The target was heat shock protein 15 from Pseudomonadota: MPKNNEKSDIVIRLDKWLWCARFYKTRNIAANALKTGKVTSNGDRAKPSKTVKPGDSLNIRKGPYHYSITVLDLAKSRRSAAGAALLFEESPESISERETVAARLKAEAALMPTTKGRPSKKDRRSIIKFKNL

The starting design was an 80-residue minibinder: MSEIARLAEEIYREFRREGNRTGRRFADALRRIYRERRDLPLIKRLAERLLPYAEGSGLRRGARLLRELIREIEEEMAAQ

Backbone model:
Amino acid sequence: MPKNNEKSDIVIRLDKWLWCARFYKTRNIAANALKTGKVTSNGDRAKPSKTVKPGDSLNIRKGPYHYSITVLDLAKSRRSAAGAALLFEESPESISERETVAARLKAEAALMPTTKGRPSKKDRRSIIKFKNL
Amino acid sequence: MSEIARLAEEIYREFRREGNRTGRRFADALRRIYRERRDLPLIKRLAERLLPYAEGSGLRRGARLLRELIREIEEEMAAQ
């Protein structure tokens, strides 16, 4: 009784799609991002179990970067970087904003004559003591 | 049917005829999103991504159709 055709009825959860498209390293991380409001679908917070459709608009926060994308296609497994890029289209504004943030962070790192060093032994004891209060 | 919609359909059929699954799926997304949203800047960007892929895959007719599609989109955007 073979009447189901997978090519016409592919259903993929948003947490899985985010992982397949390489926005997050693991599916669990993607699910947590959804639960904590780092991802919206068509303007609204979405549950990890929400199904994704081609044409959906997603806003995704990943570290210091925000992605505004349109879903183009679905995937059942995690893609390579090149394959993942075929799953969505990022808006020009989103790309420009990420490039600006990246340039600012790079410039700030280059201007620091010293990095904050790791705390001395004394500083570590003080941090631990303060933490217990 | 608009000229943009006709070209998008022809492009989809060209990738399908050639058995190029990746290009076919991308072209399908392009034509479906156009029909649903009519977001010309988005469709232009998708066509611009698909064009070098068609060229690199040796799909001469597909590439020619994509250049024509981009021109049609640009003309419609300029008229708005």

The site centred on the target's loop residues Leu72 and Asp73 and the nearby stretch from Ala85 to Pro92. From binder helix 2, Phe26, Ala29 and Ile33 gathered around target Leu72, while Arg25 paired with target Asp73 and Arg37 reached the backbone of target Gly55. Helix 3 brought Leu42, Arg45, Leu46 and Arg49 against target Glu89. All structures and binding effects described here were computed, not measured.

The first trial, Ile43Thr in helix 3, was predicted to be helpful. Neither side chain made a lasting contact with the target, so the interface did not explain the gain. The variant became the working design.

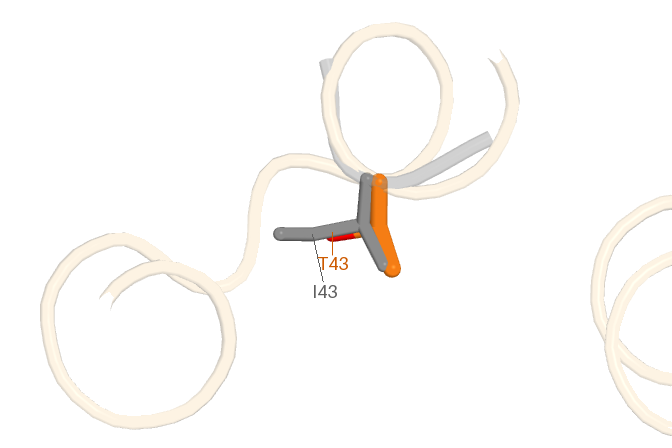
Ile43Thr, with the old side chain gray and the new one orange; target residues, blue in close-ups, are too distant to be drawn here. Dashes in these pictures mark polar contacts in a single prediction; a bond that most other predictions lack is treated as absent in the text.

With Arg35Glu/Glu48Arg/Glu75Ala, the modelled interaction got stronger. These positions, in helices 2, 3 and 4 respectively, changed charge without engaging the target before or after. No single mutation could be credited, and all three were carried forward.

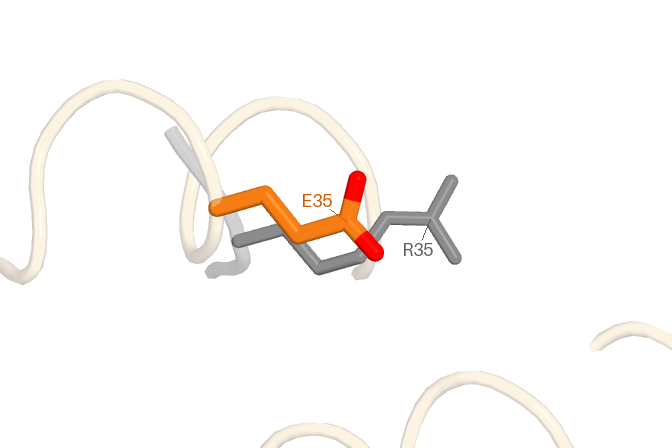
Arg35Glu, with no target residue near enough to be drawn.

Arg49Lys in helix 3 was predicted to destabilize the complex greatly. The arginine had formed a salt bridge with target Glu89 and hydrogen bonds to the backbone of target Ala85 and Phe88. With lysine, the binder could not be placed reliably. Lysine keeps the charge, so the reach and branched hydrogen bonding of arginine probably mattered in this design. Arg49 stayed.

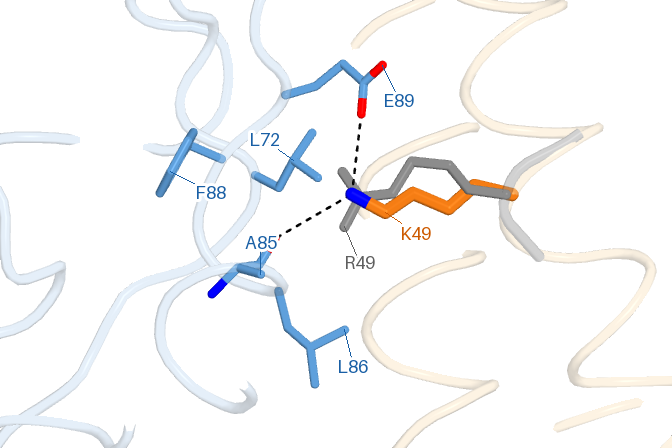
Arg49Lys beside target Leu72, Ala85, Leu86, Phe88 and Glu89.

The helix 3 pair Leu46Ile/Arg49Lys was far inferior by the score and was dropped. Ile46 still lay against target Leu72 and Glu89, and Lys49 reproduced the arginine's polar contacts. The binder shifted, however: its Leu42 left target Glu89, while Arg25 and Arg45 settled against target Asp73 and Glu89, respectively. These modest exchanges did not account for so large a loss.

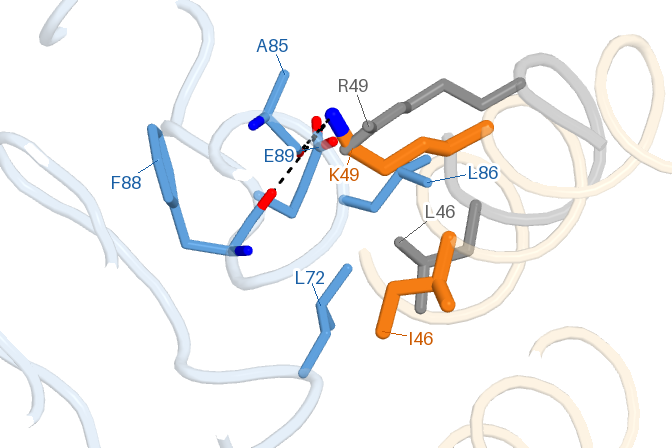
Leu46Ile/Arg49Lys with target Leu72, Ala85, Phe88 and Glu89.

Arg24Asn/Arg49Ala was predicted to bind much worse, and the model found no dependable arrangement. Arg24 in helix 2 had held no steady target contact, whereas alanine at 49 removed the group that had bonded to target Ala85, Phe88 and Glu89. That made position 49 the likelier cause, though the trial did not separate the two. Neither mutation was kept.

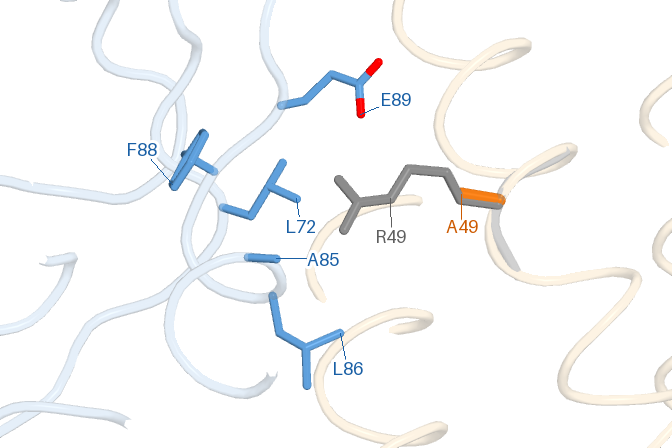
Arg49Ala laid onto the earlier pose, near target Ala85, Phe88 and Glu89.

Arg25Asn in helix 2 made the modelled interaction much weaker. The salt bridge to target Asp73 gave way to glancing contacts with target Lys7 and Asp73. From this placement of the helix, the short, neutral amide apparently could not replace the charge pair, and the working design kept its arginine.

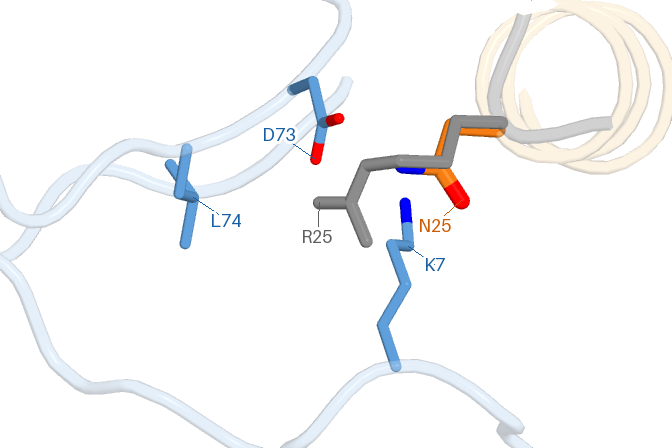
Arg25Asn with target Lys7, Asp73 and Leu74.

At the next position, Phe26Ile was predicted to be harmful. The ring had rested on target Leu72 and Leu86, but isoleucine only grazed Leu86. Binder Thr22 picked up a contact with that leucine, which seemingly did not make up for the lost hydrophobic cover. Phe26 was retained.

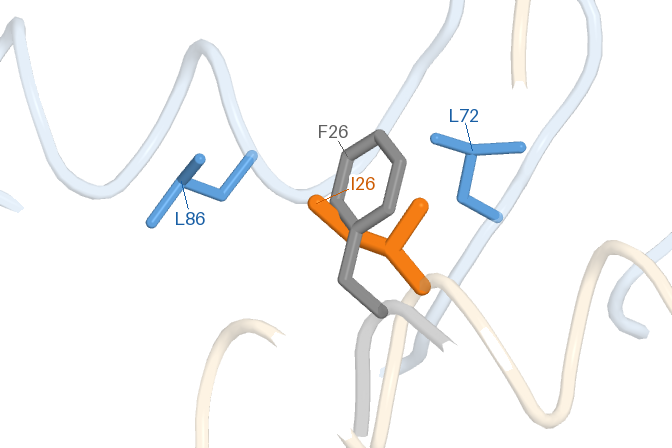
Phe26Ile with target Leu72 and Leu86.

Leu46Ile alone was far inferior by the score and was set aside. The side chain kept its contact with target Leu72 but lost target Glu89, and the binder moved. The two residues are the same size, so isoleucine's branch next to the backbone may have changed how helix 3 sat on the target.

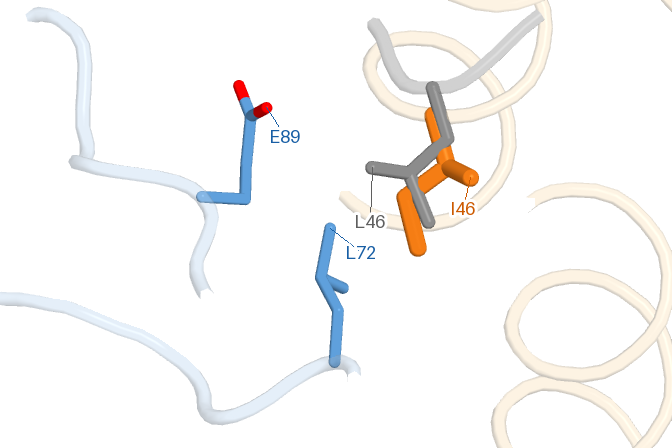
Leu46Ile with target Leu72 and Glu89.

Arg37Thr in helix 2 was predicted to destabilize the complex. In the working design, the arginine hydrogen-bonded to target Ser57 and the backbone of target Gly55. Threonine, presumably too short to reach that strand, had no stable partner, and binder Ile33 also lost touch with target Gly55. The mutation was not adopted.

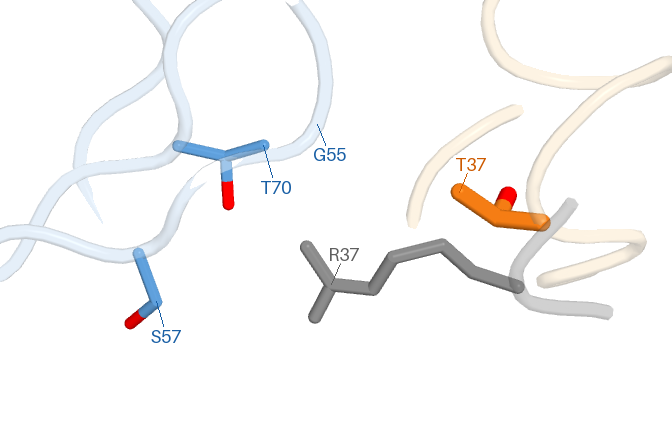
Arg37Thr with target Gly55, Ser57 and Thr70.

Arg25Ala/Ala29Glu/Arg49Lys was predicted to be very harmful, leaving no trustworthy model of the complex. It removed the salt bridge to target Asp73, put an acid where a small methyl group had met target Leu72, and shortened the side chain facing target Glu89. Any of these could have contributed, and all were discarded.

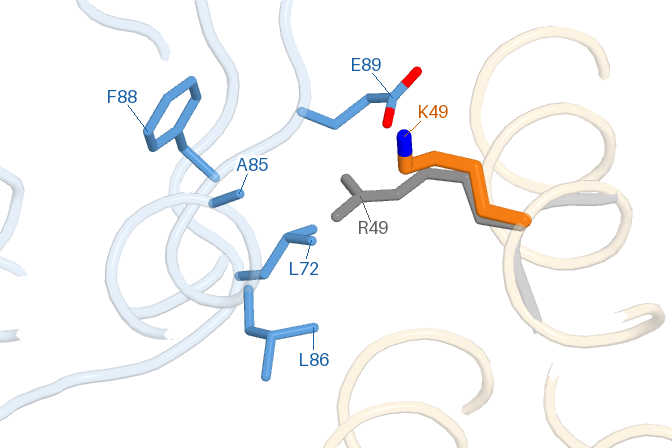
Arg49Lys laid onto the earlier pose, beside target Leu72, Ala85, Phe88 and Glu89.

With Arg25Asn/Phe26Ile/Arg49Lys, the modelled interaction got much weaker. The binder repositioned and Asn25 hydrogen-bonded to target Asp73, but Ile26 had no steady contact and Ile33 came away from target Leu72. Lys49 touched that leucine and kept the bridge to target Glu89, without the backbone hydrogen bonds. Losses on both helices probably outweighed the new contacts, and the working design stood.

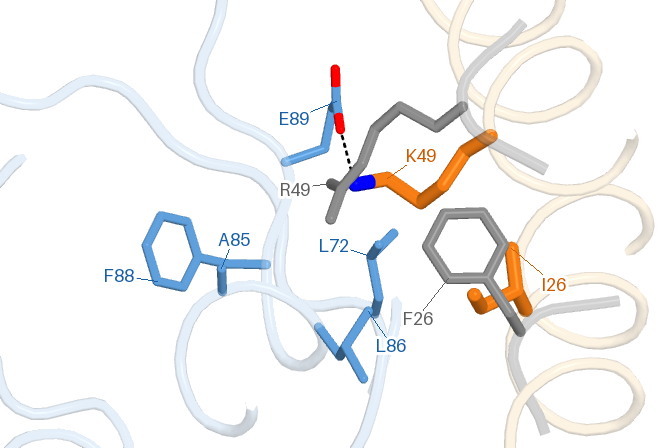
Phe26Ile/Arg49Lys with target Leu72, Ala85, Leu86, Phe88 and Glu89.

Arg32Asn/Leu42Ala/Arg45Ile was predicted to bind far worse and was left behind, its placement uncertain. Arg32 in helix 2 had no regular partner at this stage. In helix 3, Leu42 had leaned on target Glu89, and Arg45 had paired with that acid while lying against target Pro92. Trimming one and removing the other's charge plausibly loosened this end of the interface.

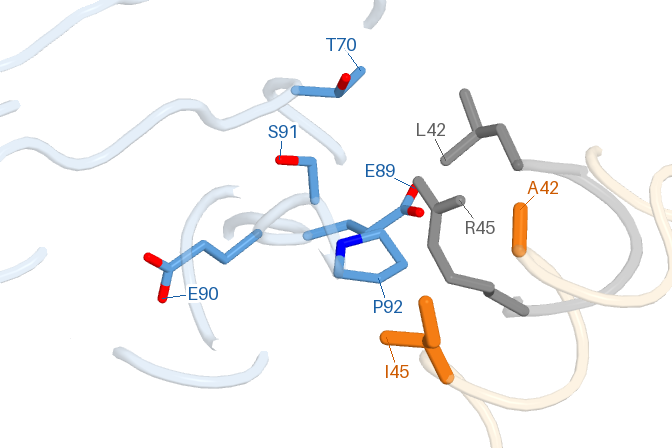
Leu42Ala/Arg45Ile with target Thr70, Glu89 and Pro92.

Arg25Asn/Ile33Val in helix 2 was predicted to stabilize the complex greatly and became the working design. Ile33 had pressed on target Gly55 and Leu72, whereas the smaller valine merely brushed target Thr70, and the binder took up a new position. Asn25 now lay against target Pro54 and Asp73, and both it and binder Thr22 hydrogen-bonded to that aspartate. Binder Arg24 gained a salt bridge with target Asp9, and the backbone of Phe26 bonded to that of target Leu72, although Leu42 lost target Glu89. Since Arg25Asn alone had scored much worse, valine may have let the helix settle where a short amide fitted. Ile33Val was not tried by itself.

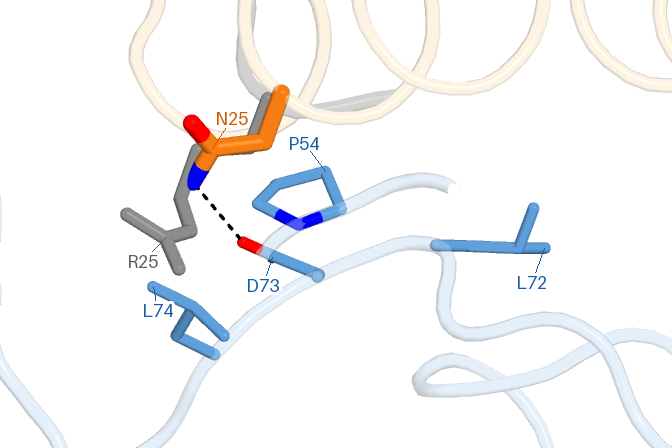
Arg25Asn, with the old binder laid onto the new pose, beside target Pro54, Leu72, Asp73 and Leu74.

Met77Leu in helix 4 left the score about level. One hydrophobic residue replaced another at a position that did not engage the target, and the working design kept methionine.

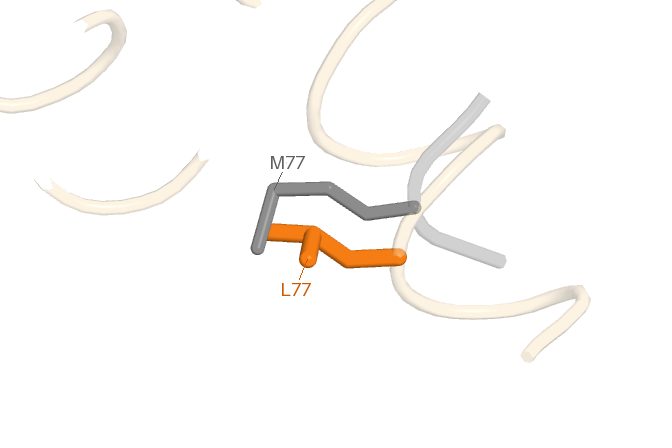
Met77Leu, with no target residue close enough to show.

Leu46Ile/Arg49Lys, repeated on the new working design, was predicted to be harmless but brought no gain and was not kept. Ile46 held target Leu72 and lost Glu89, which binder Leu42 touched again. Lys49 retained only the salt bridge to target Glu89. The same pair had been very costly earlier, so the added helix 2 contacts may have reduced the reliance on an exact fit at helix 3.

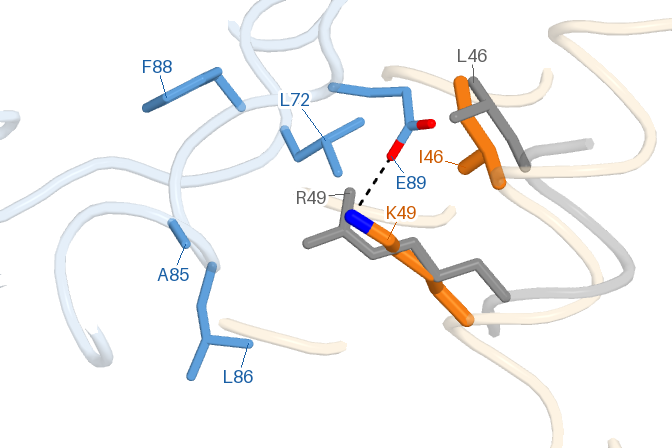
Leu46Ile/Arg49Lys near target Leu72, Ala85, Phe88 and Glu89.

Arg24Met/Arg32Asp in helix 2 was far inferior by the score and gave no credible docking. Arg24 had paired with target Asp9. In the shifted pose, Arg32 had bridged to target Asp56, touched target Gly55 and bonded to the backbone of target Pro54. Both positive charges were removed, and the new aspartate would probably repel target Asp56. The arginines stayed.

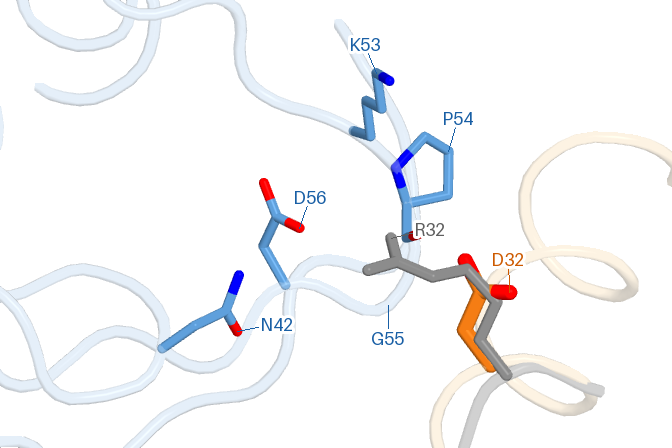
Arg32Asp laid onto the earlier pose, near target Lys53, Pro54, Gly55 and Asp56.

Arg32Leu/Arg45Tyr was predicted to destabilize the complex severely, with no clear binding position, and was rejected. Neither new side chain could form the former salt bridges, from helix 2 to target Asp56 and from helix 3 to target Glu89. Each helix probably lost an anchor, though their shares of the effect were unresolved.

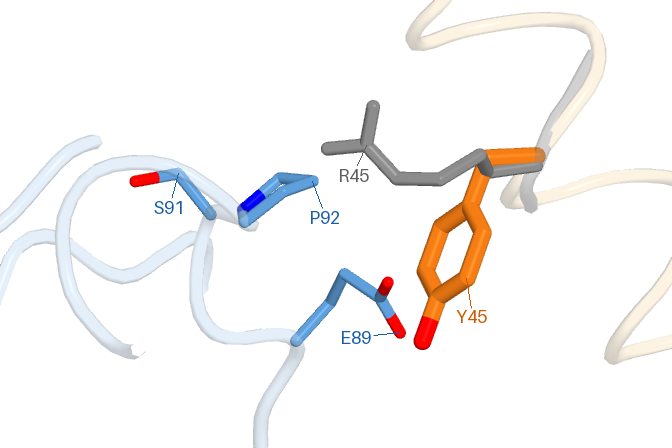
Arg45Tyr laid onto the earlier pose, beside target Glu89, Ser91 and Pro92.

Phe26Ala/Glu36Lys/Arg60Tyr made the modelled interaction much weaker and was not carried forward. Ala26 kept the backbone hydrogen bond to target Leu72 but lost the ring's packing, while binder Arg49 gained contact with that leucine. Binder Arg32 left target Pro54, Gly55 and Asp56 and came near the like charge of target Lys53. Positions 36 in helix 2 and 60 in helix 4 had no steady target contact in either form. The missing ring was the most direct explanation, but indirect effects of the other mutations could not be excluded.

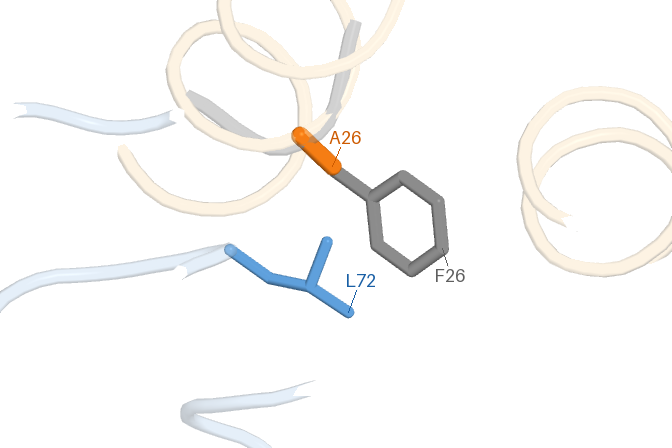
Phe26Ala with target Leu72.

The best design overall carried Arg25Asn/Ile33Val/Arg35Glu/Ile43Thr/Glu48Arg/Glu75Ala, had a confidently modelled interface and was predicted to bind far better than the start: MSEIARLAEEIYREFRREGNRTGRNFADALRRVYEERRDLPLTKRLARRLLPYAEGSGLRRGARLLRELIREIEAEMAAQ

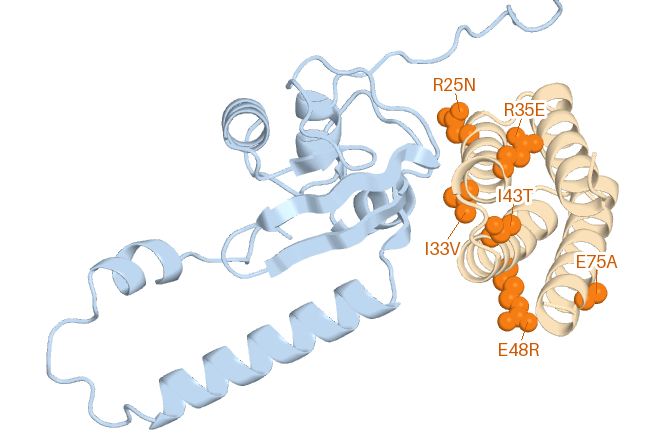
The whole final complex, with the target pale blue, the binder pale orange and side chains that differ from the start as orange spheres.

The predictions favored a hydrophobic patch over target Leu72, made of an aromatic ring at binder position 26, a small residue at 29 and leucine at 46. They favored asparagine at 25 when it came with valine at 33, in a pose where Thr22 and Asn25 both hydrogen-bonded to target Asp73. Around this centre they favored long, basic side chains: Arg24 for target Asp9, Arg32 for target Asp56, Arg45 and Arg49 for target Glu89, and Arg37 for a hydrogen bond to target Thr70. They argued against shrinking residues 26 or 37, and against combinations that made the salt-bridging arginines neutral or acidic. Isoleucine at 46 and lysine at 49 were tolerated only after the pose had changed, so even conservative mutations needed judging in the design that would carry them.